The target was an N-acetyltransferase from the Terrabacteria group: MAAPEVRNDTDKQQYALVEDGEVIGFAAYEVDGDEIRFVHTEVDPAHRGGGHASILVEHALDDVRSGTLRVVPQCSYVAAWIDRHPDYQELTTR

The starting binder was an antibody Fv: VH: QITLKESGPTLVKPTQTLTLTCTFSGFSLVSPFNYVSWIRQPPGKALEWLASIGSRGSAKYNPSLKSRLTVTKDTSKNQVVLTMTNMDPVDTATYYCARLSHSGIDYWGQGTLVTVSS VL: DIQMTQSPSSLSTSVGDRVTITCRASQDVDDSVAWYQQKPGKAPKLLIYDGSIKASGVASRFSGSGSGTDFTFTISSLQPEDVATYFCQQDFRYPLTFGQGTKLEIK

The predicted pose of the binder on its target:
């Protein structure tokens, strides 16, 4: 079994979590000027084990950190995740 | 608006097979990440998950009851059917169907009390 | 199977008081815990999912916290309509399992 992978699907404006060739979750975003606004996050309930939602969000935010956009956590899951991970809070203020 | 409703018999004799139908609206099992789940609750006791079925793959069952359970779906009718064989008085409970989504079990039917008695 | 153990099993307190209910999972469930309110004769209602996220339309006085094995549900200021039984539930691994419930009453 391959480990799940996260990829930025820019055509659909979402980070997709992929396992065994299937999309099992996504974090949708909108880019507006210097902001990336995370608007909706879903993970397939059948694939909740192993922290899949956290893997998805962590990878997405790591990818954003490597660039210059400021994160707007409009999505409840991403907002709650950032609240629990202080290392990532600076993304919302830069 | 999302709704679910259980229908079927309310009285079943020991050894008989229970068949319950969940009819739902406001979402579809065509879409991924949506599941219909069956959960039961004996009077005054904890909830027990029985099974879930979604758009992809086979139904998932509680292992302690798997040999007695079958869940099927009719996506075009927005219906899911639970079949539970060899009913016993200890199976007396309120049976719920509910939606399982990314936000948990977020919509529940009103439940139907099934009494198993001679 | 992952067992969910709630504490206390029942609680009687006053309107306006802070209520805390805890739930311990028998193994690490990450943040995959939900909390439900069930009033007599009614279906459960989802309040909190993924440990801390409020479901849509849920009053601000309800909150959840925790990860791993130890989870907390809090009502910041108890209201009369909050009299109910509260259940935790893990959805980290099948079978999905529920705590035995905490019956909340007003003195």
């Amino acid at each position: 079994m391959a480990a799940p992978e996260v990829r930025n699907d820019t055509d659909k404006q979402q980070y997709a979590l992929v396992e065994d060739g299937e999309v099992i979750g996504f974090a949708a975003y909108e880019v507006d000027g210097d902001e990336i606004r995370f608007v909706h996050t879903e993970v397939d309930p059948a694939h909740r084990g192993g922290g899949h939602a956290s893997i998805l969000v962590e990878h997405a935010l790591d990818d954003v950190r490597s660039g210059t956009l400021r994160v707007v956590p409009q999505c409840s899951y991403v907002a709650a995740w950032i609240d629990r991970h202080p290392d990532y809070q600076e993304l919302t203020t830069r | 608006q999302i709704t679910l409703k259980e229908s079927g018999p309310t009285l079943v004799k020991p050894t008989q097979t229970l068949t319950l139908t969940c009819t739902f609206s406001g979402f579809s099992l065509v879409s991924p990440f949506n599941y219909v789940s069956w959960i039961r609750q004996p009077p005054g006791k904890a909830l027990e998950w029985l099974a879930s079925i979604g758009s992809r793959g086979s139904a998932k069952y509680n292992p302690s009851l798997k040999s007695r359970l079958t869940v099927t779906k009719d996506t075009s009718k927005n219906q899911v059917v639970l079949t539970m064989t060899n009913m016993d008085p200890v199976d007396t409970a309120t049976y719920y169907c509910a939606r399982l989504s990314h936000s948990g079990i977020d919509y529940w039917g009103q439940g139907t009390l099934v009494t198993v008695s001679s | 199977d992952i067992q969910m153990t709630q504490s206390p099993s029942s609680l009687s307190t006053s309107v306006g008081d802070r209520v805390t209910i805890t739930c311990r999972a028998s193994q690490d469930v990450d943040d995959s815990v939900a909390w439900y309110q069930q009033k007599p004769g009614k279906a459960p209602k989802l309040l909190i999912y993924d440990g801390s996220i409020k479901a849509s339309g849920v009053a601000s006085r309800f909150s959840g916290s925790g990860s791993g094995t130890d989870f907390t549900f809090t009502i910041s200021s108890l209201q009369p309509e909050d009299v109910a039984t509260y259940f935790c539930q893990q959805d980290f691994r099948y079978p999905l399992t529920f705590g035995q419930g905490t019956k909340l009453e007003i003195k």

Residues are numbered sequentially along each chain, without an antibody numbering scheme. All structures and outcomes here came from computation, and none was measured.

The site included two target strands, around E22–F26 and T41–D44, the P45–H47 loop, and helical residues including R48, Y77 and R84. The heavy chain covered the strands and loop, the light chain faced the helices, and both reached target R48. Each variant was compared with the reference, meaning the best design so far.

The first mutation was heavy S101→I, in CDR-H3, where serine only grazed target P45 and R48. It was worth a look, because it impaired predicted binding. Isoleucine made no better contact, while neighboring heavy H102 traded its backbone hydrogen bond to target R48 for contacts with target T41 and V43. The added bulk may have disturbed the loop.

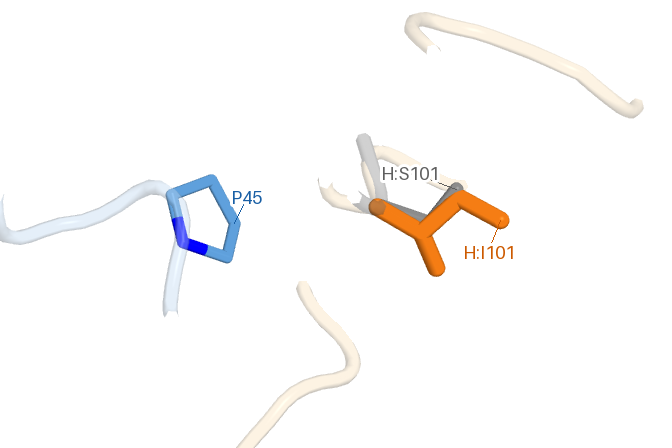
Heavy S101→I beside target P45, with the old side chain gray, the new one orange and the target blue. In every panel, a dashed line is a polar contact in that particular model; some don't hold up in repeat predictions, and the text doesn't count them.

Heavy R56→K changed a CDR-H2 arginine that formed salt bridges with target E22 and D44. The variant was predicted to perform on par with the reference and was not kept. Lysine retained only the bridge to E22, suggesting that the other added little.

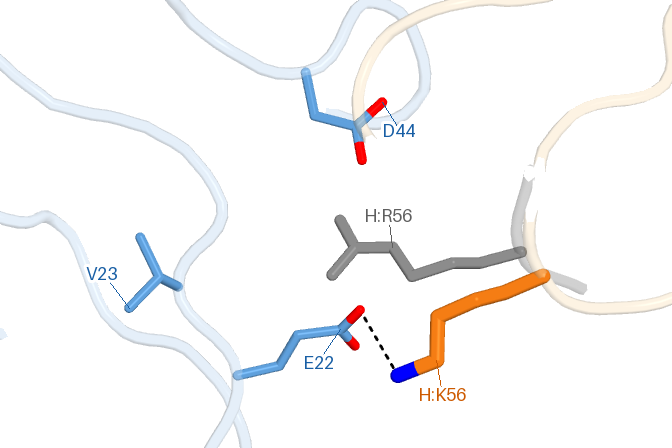
Heavy R56→K with target E22, V23 and D44.

Heavy H102→D replaced a CDR-H3 histidine that rested against target E42 and made a backbone hydrogen bond to target R48. With aspartate introduced, modelled binding weakened. Both contacts survived, so the likely cost was placing a negative charge beside the acidic E42.

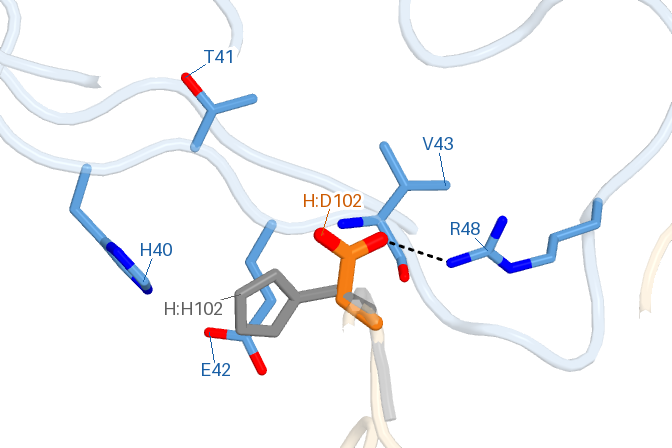
Heavy H102→D with target H40, T41, E42, V43 and R48.

Heavy G104→K altered a CDR-H3 glycine that scarcely reached target R48. The mutation was instructive, because it severely impaired predicted binding. The complex could not be modelled reliably, leaving no contacts to interpret. A long, positive side chain may have been hard to fit near R48, or the loop may have needed glycine's flexibility.

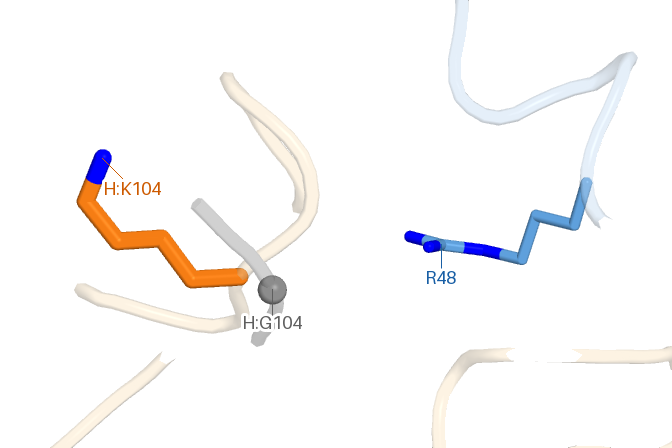
Heavy G104→K near target R48.

Light D31→K reversed the charge of a CDR-L1 residue that formed a salt bridge with target R84. This variant was predicted to perform worse than the reference. Lysine lay against R84, probably replacing attraction with repulsion.

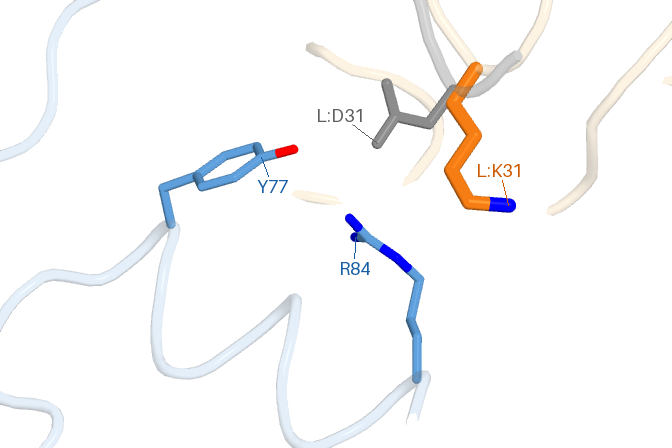
Light D31→K with target Y77 and R84.

Heavy F33→L changed a CDR-H1 ring that lay across both target strands, touching I24, G25, F26, E42 and D44. With leucine there, computed binding weakened sharply. No dependable placement of the binder emerged, but the smaller side chain plausibly could not cover the surface spanned by the flat ring.

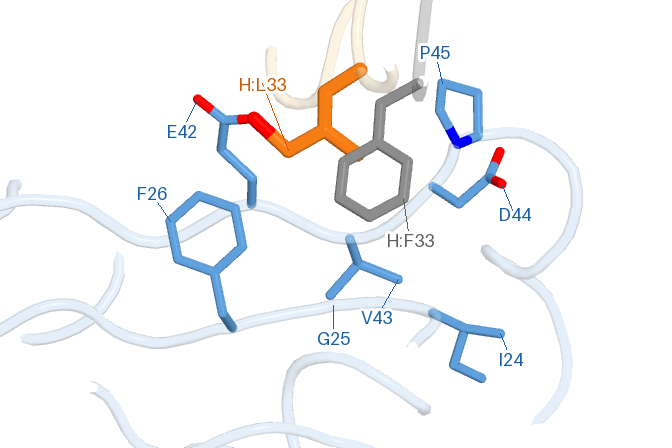
Heavy F33→L with target I24–F26 and E42–P45.

Heavy H102→F, still made on the starting design, replaced the histidine that touched target E42 and R48. It deserved attention, because it greatly improved predicted binding, and this variant became the reference. Phenylalanine kept the backbone hydrogen bond and nestled among target T41, V43, R48, A53 and Y77. Elsewhere, heavy F33 reached target V43, and light D50 gained a salt bridge and a backbone hydrogen bond with target R84. The largely nonpolar surfaces around the new ring apparently suited it better than histidine or aspartate.

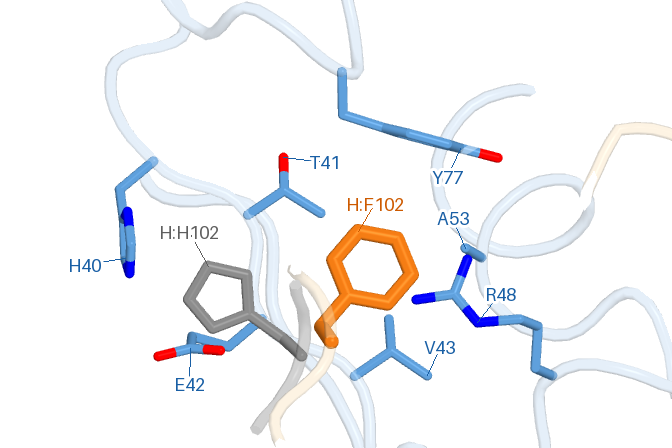
Heavy H102→F with target H40–V43, R48, A53 and Y77.

Light S52→D changed a CDR-L2 serine that hydrogen-bonded to target R84. In the prediction, the variant fell short of the new reference. Aspartate did form a salt bridge with R84, but light D50 already supplied one. A second carboxylate may have crowded the first or failed to repay the cost of shedding water.

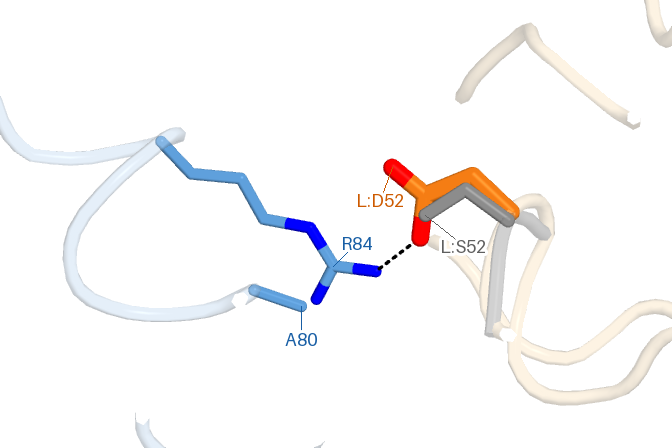
Light S52→D with target A80 and R84.

Heavy R56→K was then tried alongside heavy F102, a setting in which the arginine touched target E22 and formed a salt bridge with it. With lysine introduced, expected binding stayed about the same, and arginine was retained. Lysine preserved both contacts, although light F92 lost its backbone hydrogen bond to target G49. Either positive residue seemed adequate.

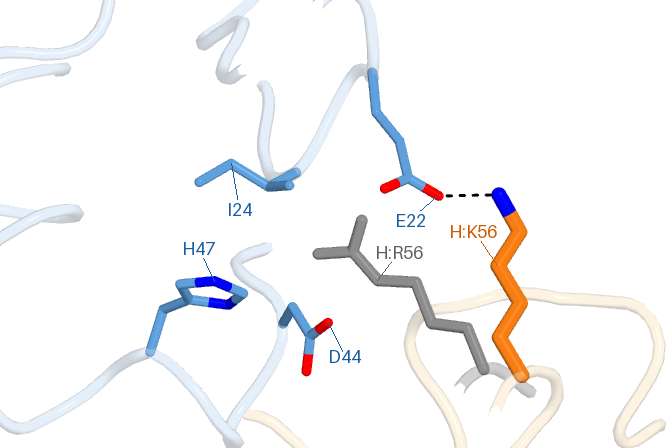
Heavy R56→K with target E22, I24, D44 and H47.

Heavy S101→L returned to the serine at the fringe of target P45 and R48. It merited a look, because it reduced predicted binding. Leucine remained just as peripheral, and a new hydrogen bond from light Y94 to the backbone of target P45 did not compensate. As with isoleucine, hydrophobic bulk seemed to find no useful partner, though the contacts did not explain the loss.

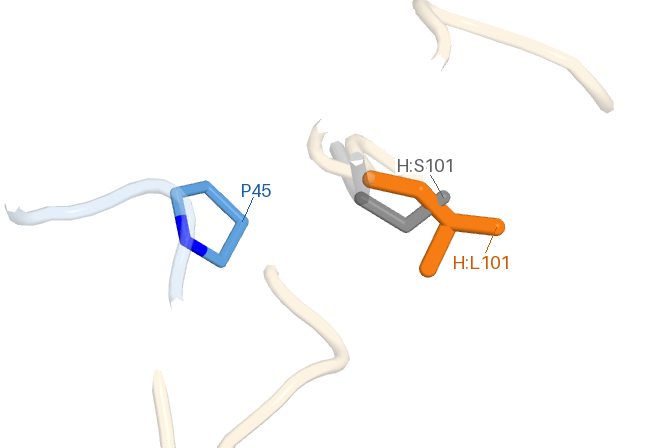
Heavy S101→L beside target P45.

Heavy S103→E placed an acid at a CDR-H3 position that only brushed target R48. The variant's computed performance matched that of the reference, which stayed in place. Glutamate also made little contact and formed no salt bridge, so merely being near an opposite charge appeared insufficient.

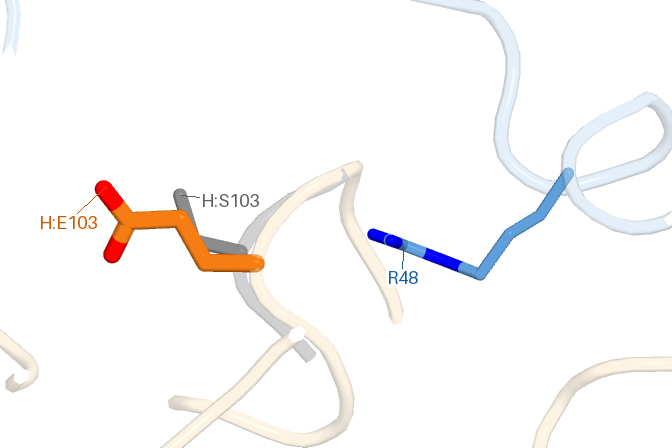
Heavy S103→E near target R48.

Light D31→Q removed the charge from the aspartate that leaned on target R84 and paired with its positive group. With glutamine in place, predicted binding was essentially unchanged, and the mutation was not carried forward. Glutamine stayed against R84 and hydrogen-bonded to it, apparently an adequate substitute for the salt bridge.

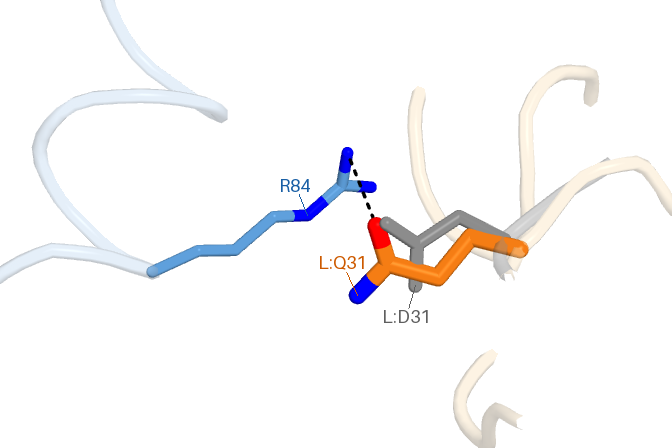
Light D31→Q beside target R84.

Light S32→E lengthened a small CDR-L1 residue that sat against target R48. The result was notable, because predicted binding became much weaker. Glutamate formed a salt bridge with R48, but light D31 lost its packing against target R84, light D50 its backbone hydrogen bond to that residue, and light F92 its backbone hydrogen bond to target G49. Accommodating the longer side chain probably displaced the surrounding interface.

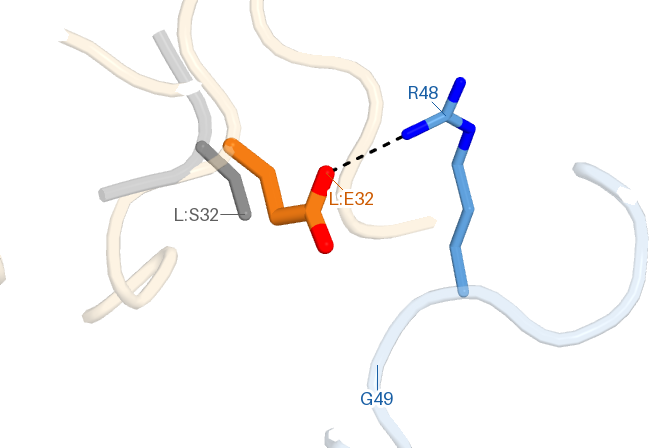
Light S32→E with target R48 and G49.

Light F92→D changed a CDR-L3 residue that touched target G49 and shared a backbone-to-backbone hydrogen bond with it. When aspartate was introduced, modelled binding held about level, and the reference stood. The hydrogen bond persisted, while the packing against G49 disappeared, as did that of heavy F33 against target V43. The ring at light 92 therefore seemed dispensable.

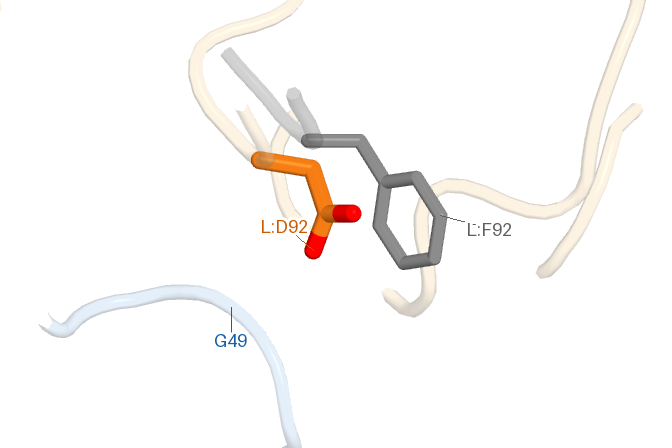
Light F92→D beside target G49.

Light D31→Y replaced the aspartate that lay against target R84 in a salt bridge. The variant was predicted to outperform the reference and took its place. Tyrosine gave up the salt bridge but remained against R84. An aromatic face can interact favorably with arginine's flat, charged group, which may explain why tyrosine helped where glutamine was neutral and lysine hurt.

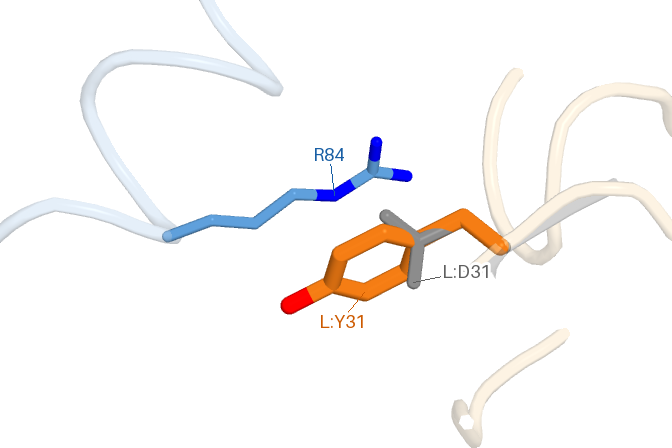
Light D31→Y beside target R84.

Light S32→D, made with light Y31 present, changed the serine resting on target R48. It made a useful comparison, because predicted binding hardly moved, and serine was kept. Aspartate only skimmed target G49, while heavy F102 gained contact with target E42. Being shorter than glutamate, it may have fitted without displacing its neighbors, although the two acids were tested on different references.

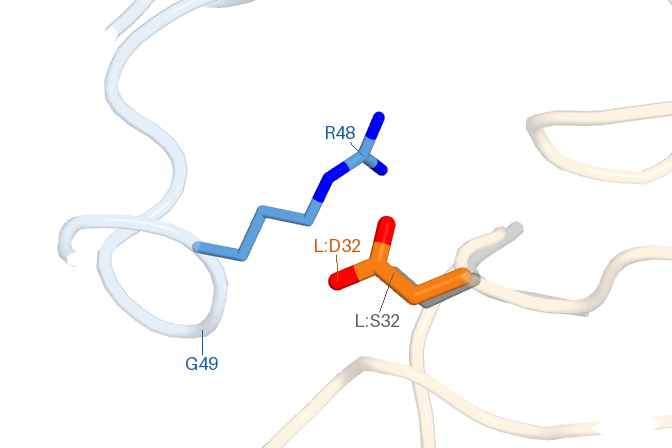
Light S32→D with target R48 and G49.

The best design overall carried heavy H102→F and light D31→Y, had a confidently modelled interface, and was predicted to bind far better than the start: VH: QITLKESGPTLVKPTQTLTLTCTFSGFSLVSPFNYVSWIRQPPGKALEWLASIGSRGSAKYNPSLKSRLTVTKDTSKNQVVLTMTNMDPVDTATYYCARLSFSGIDYWGQGTLVTVSS VL: DIQMTQSPSSLSTSVGDRVTITCRASQDVDYSVAWYQQKPGKAPKLLIYDGSIKASGVASRFSGSGSGTDFTFTISSLQPEDVATYFCQQDFRYPLTFGQGTKLEIK

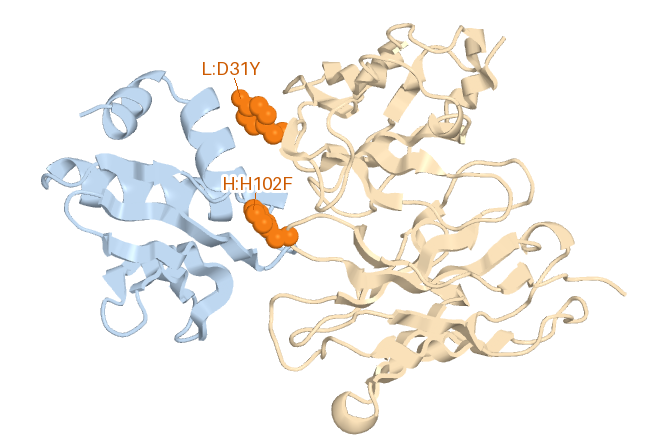
The final complex, with the target pale blue, the binder pale orange, and heavy F102 and light Y31 as orange spheres.

Taken together, the predictions favored three aromatic side chains: phenylalanine at heavy 33 across the target strands, phenylalanine at heavy 102 among target V43, R48, A53 and Y77, and tyrosine at light 31 against target R84. Either arginine or lysine served at heavy 56, opposite target E22. Other contacts supported the modelled interface but were never varied. Heavy Y35 and L100 covered target D44 and P45, light I53 met the target helix at S76, Y77 and A80, light D91 paired with target R48, and light D50 paired with both R48 and R84.

The predictions also favored keeping serine at heavy 101 and light 52, glycine at heavy 104, and a short side chain at light 32. They disfavored leucine in place of the heavy 33 ring, an acid at heavy 102 and a positive charge at light 31. Adding acids near the target's arginines never improved predicted binding, even when a new salt bridge formed.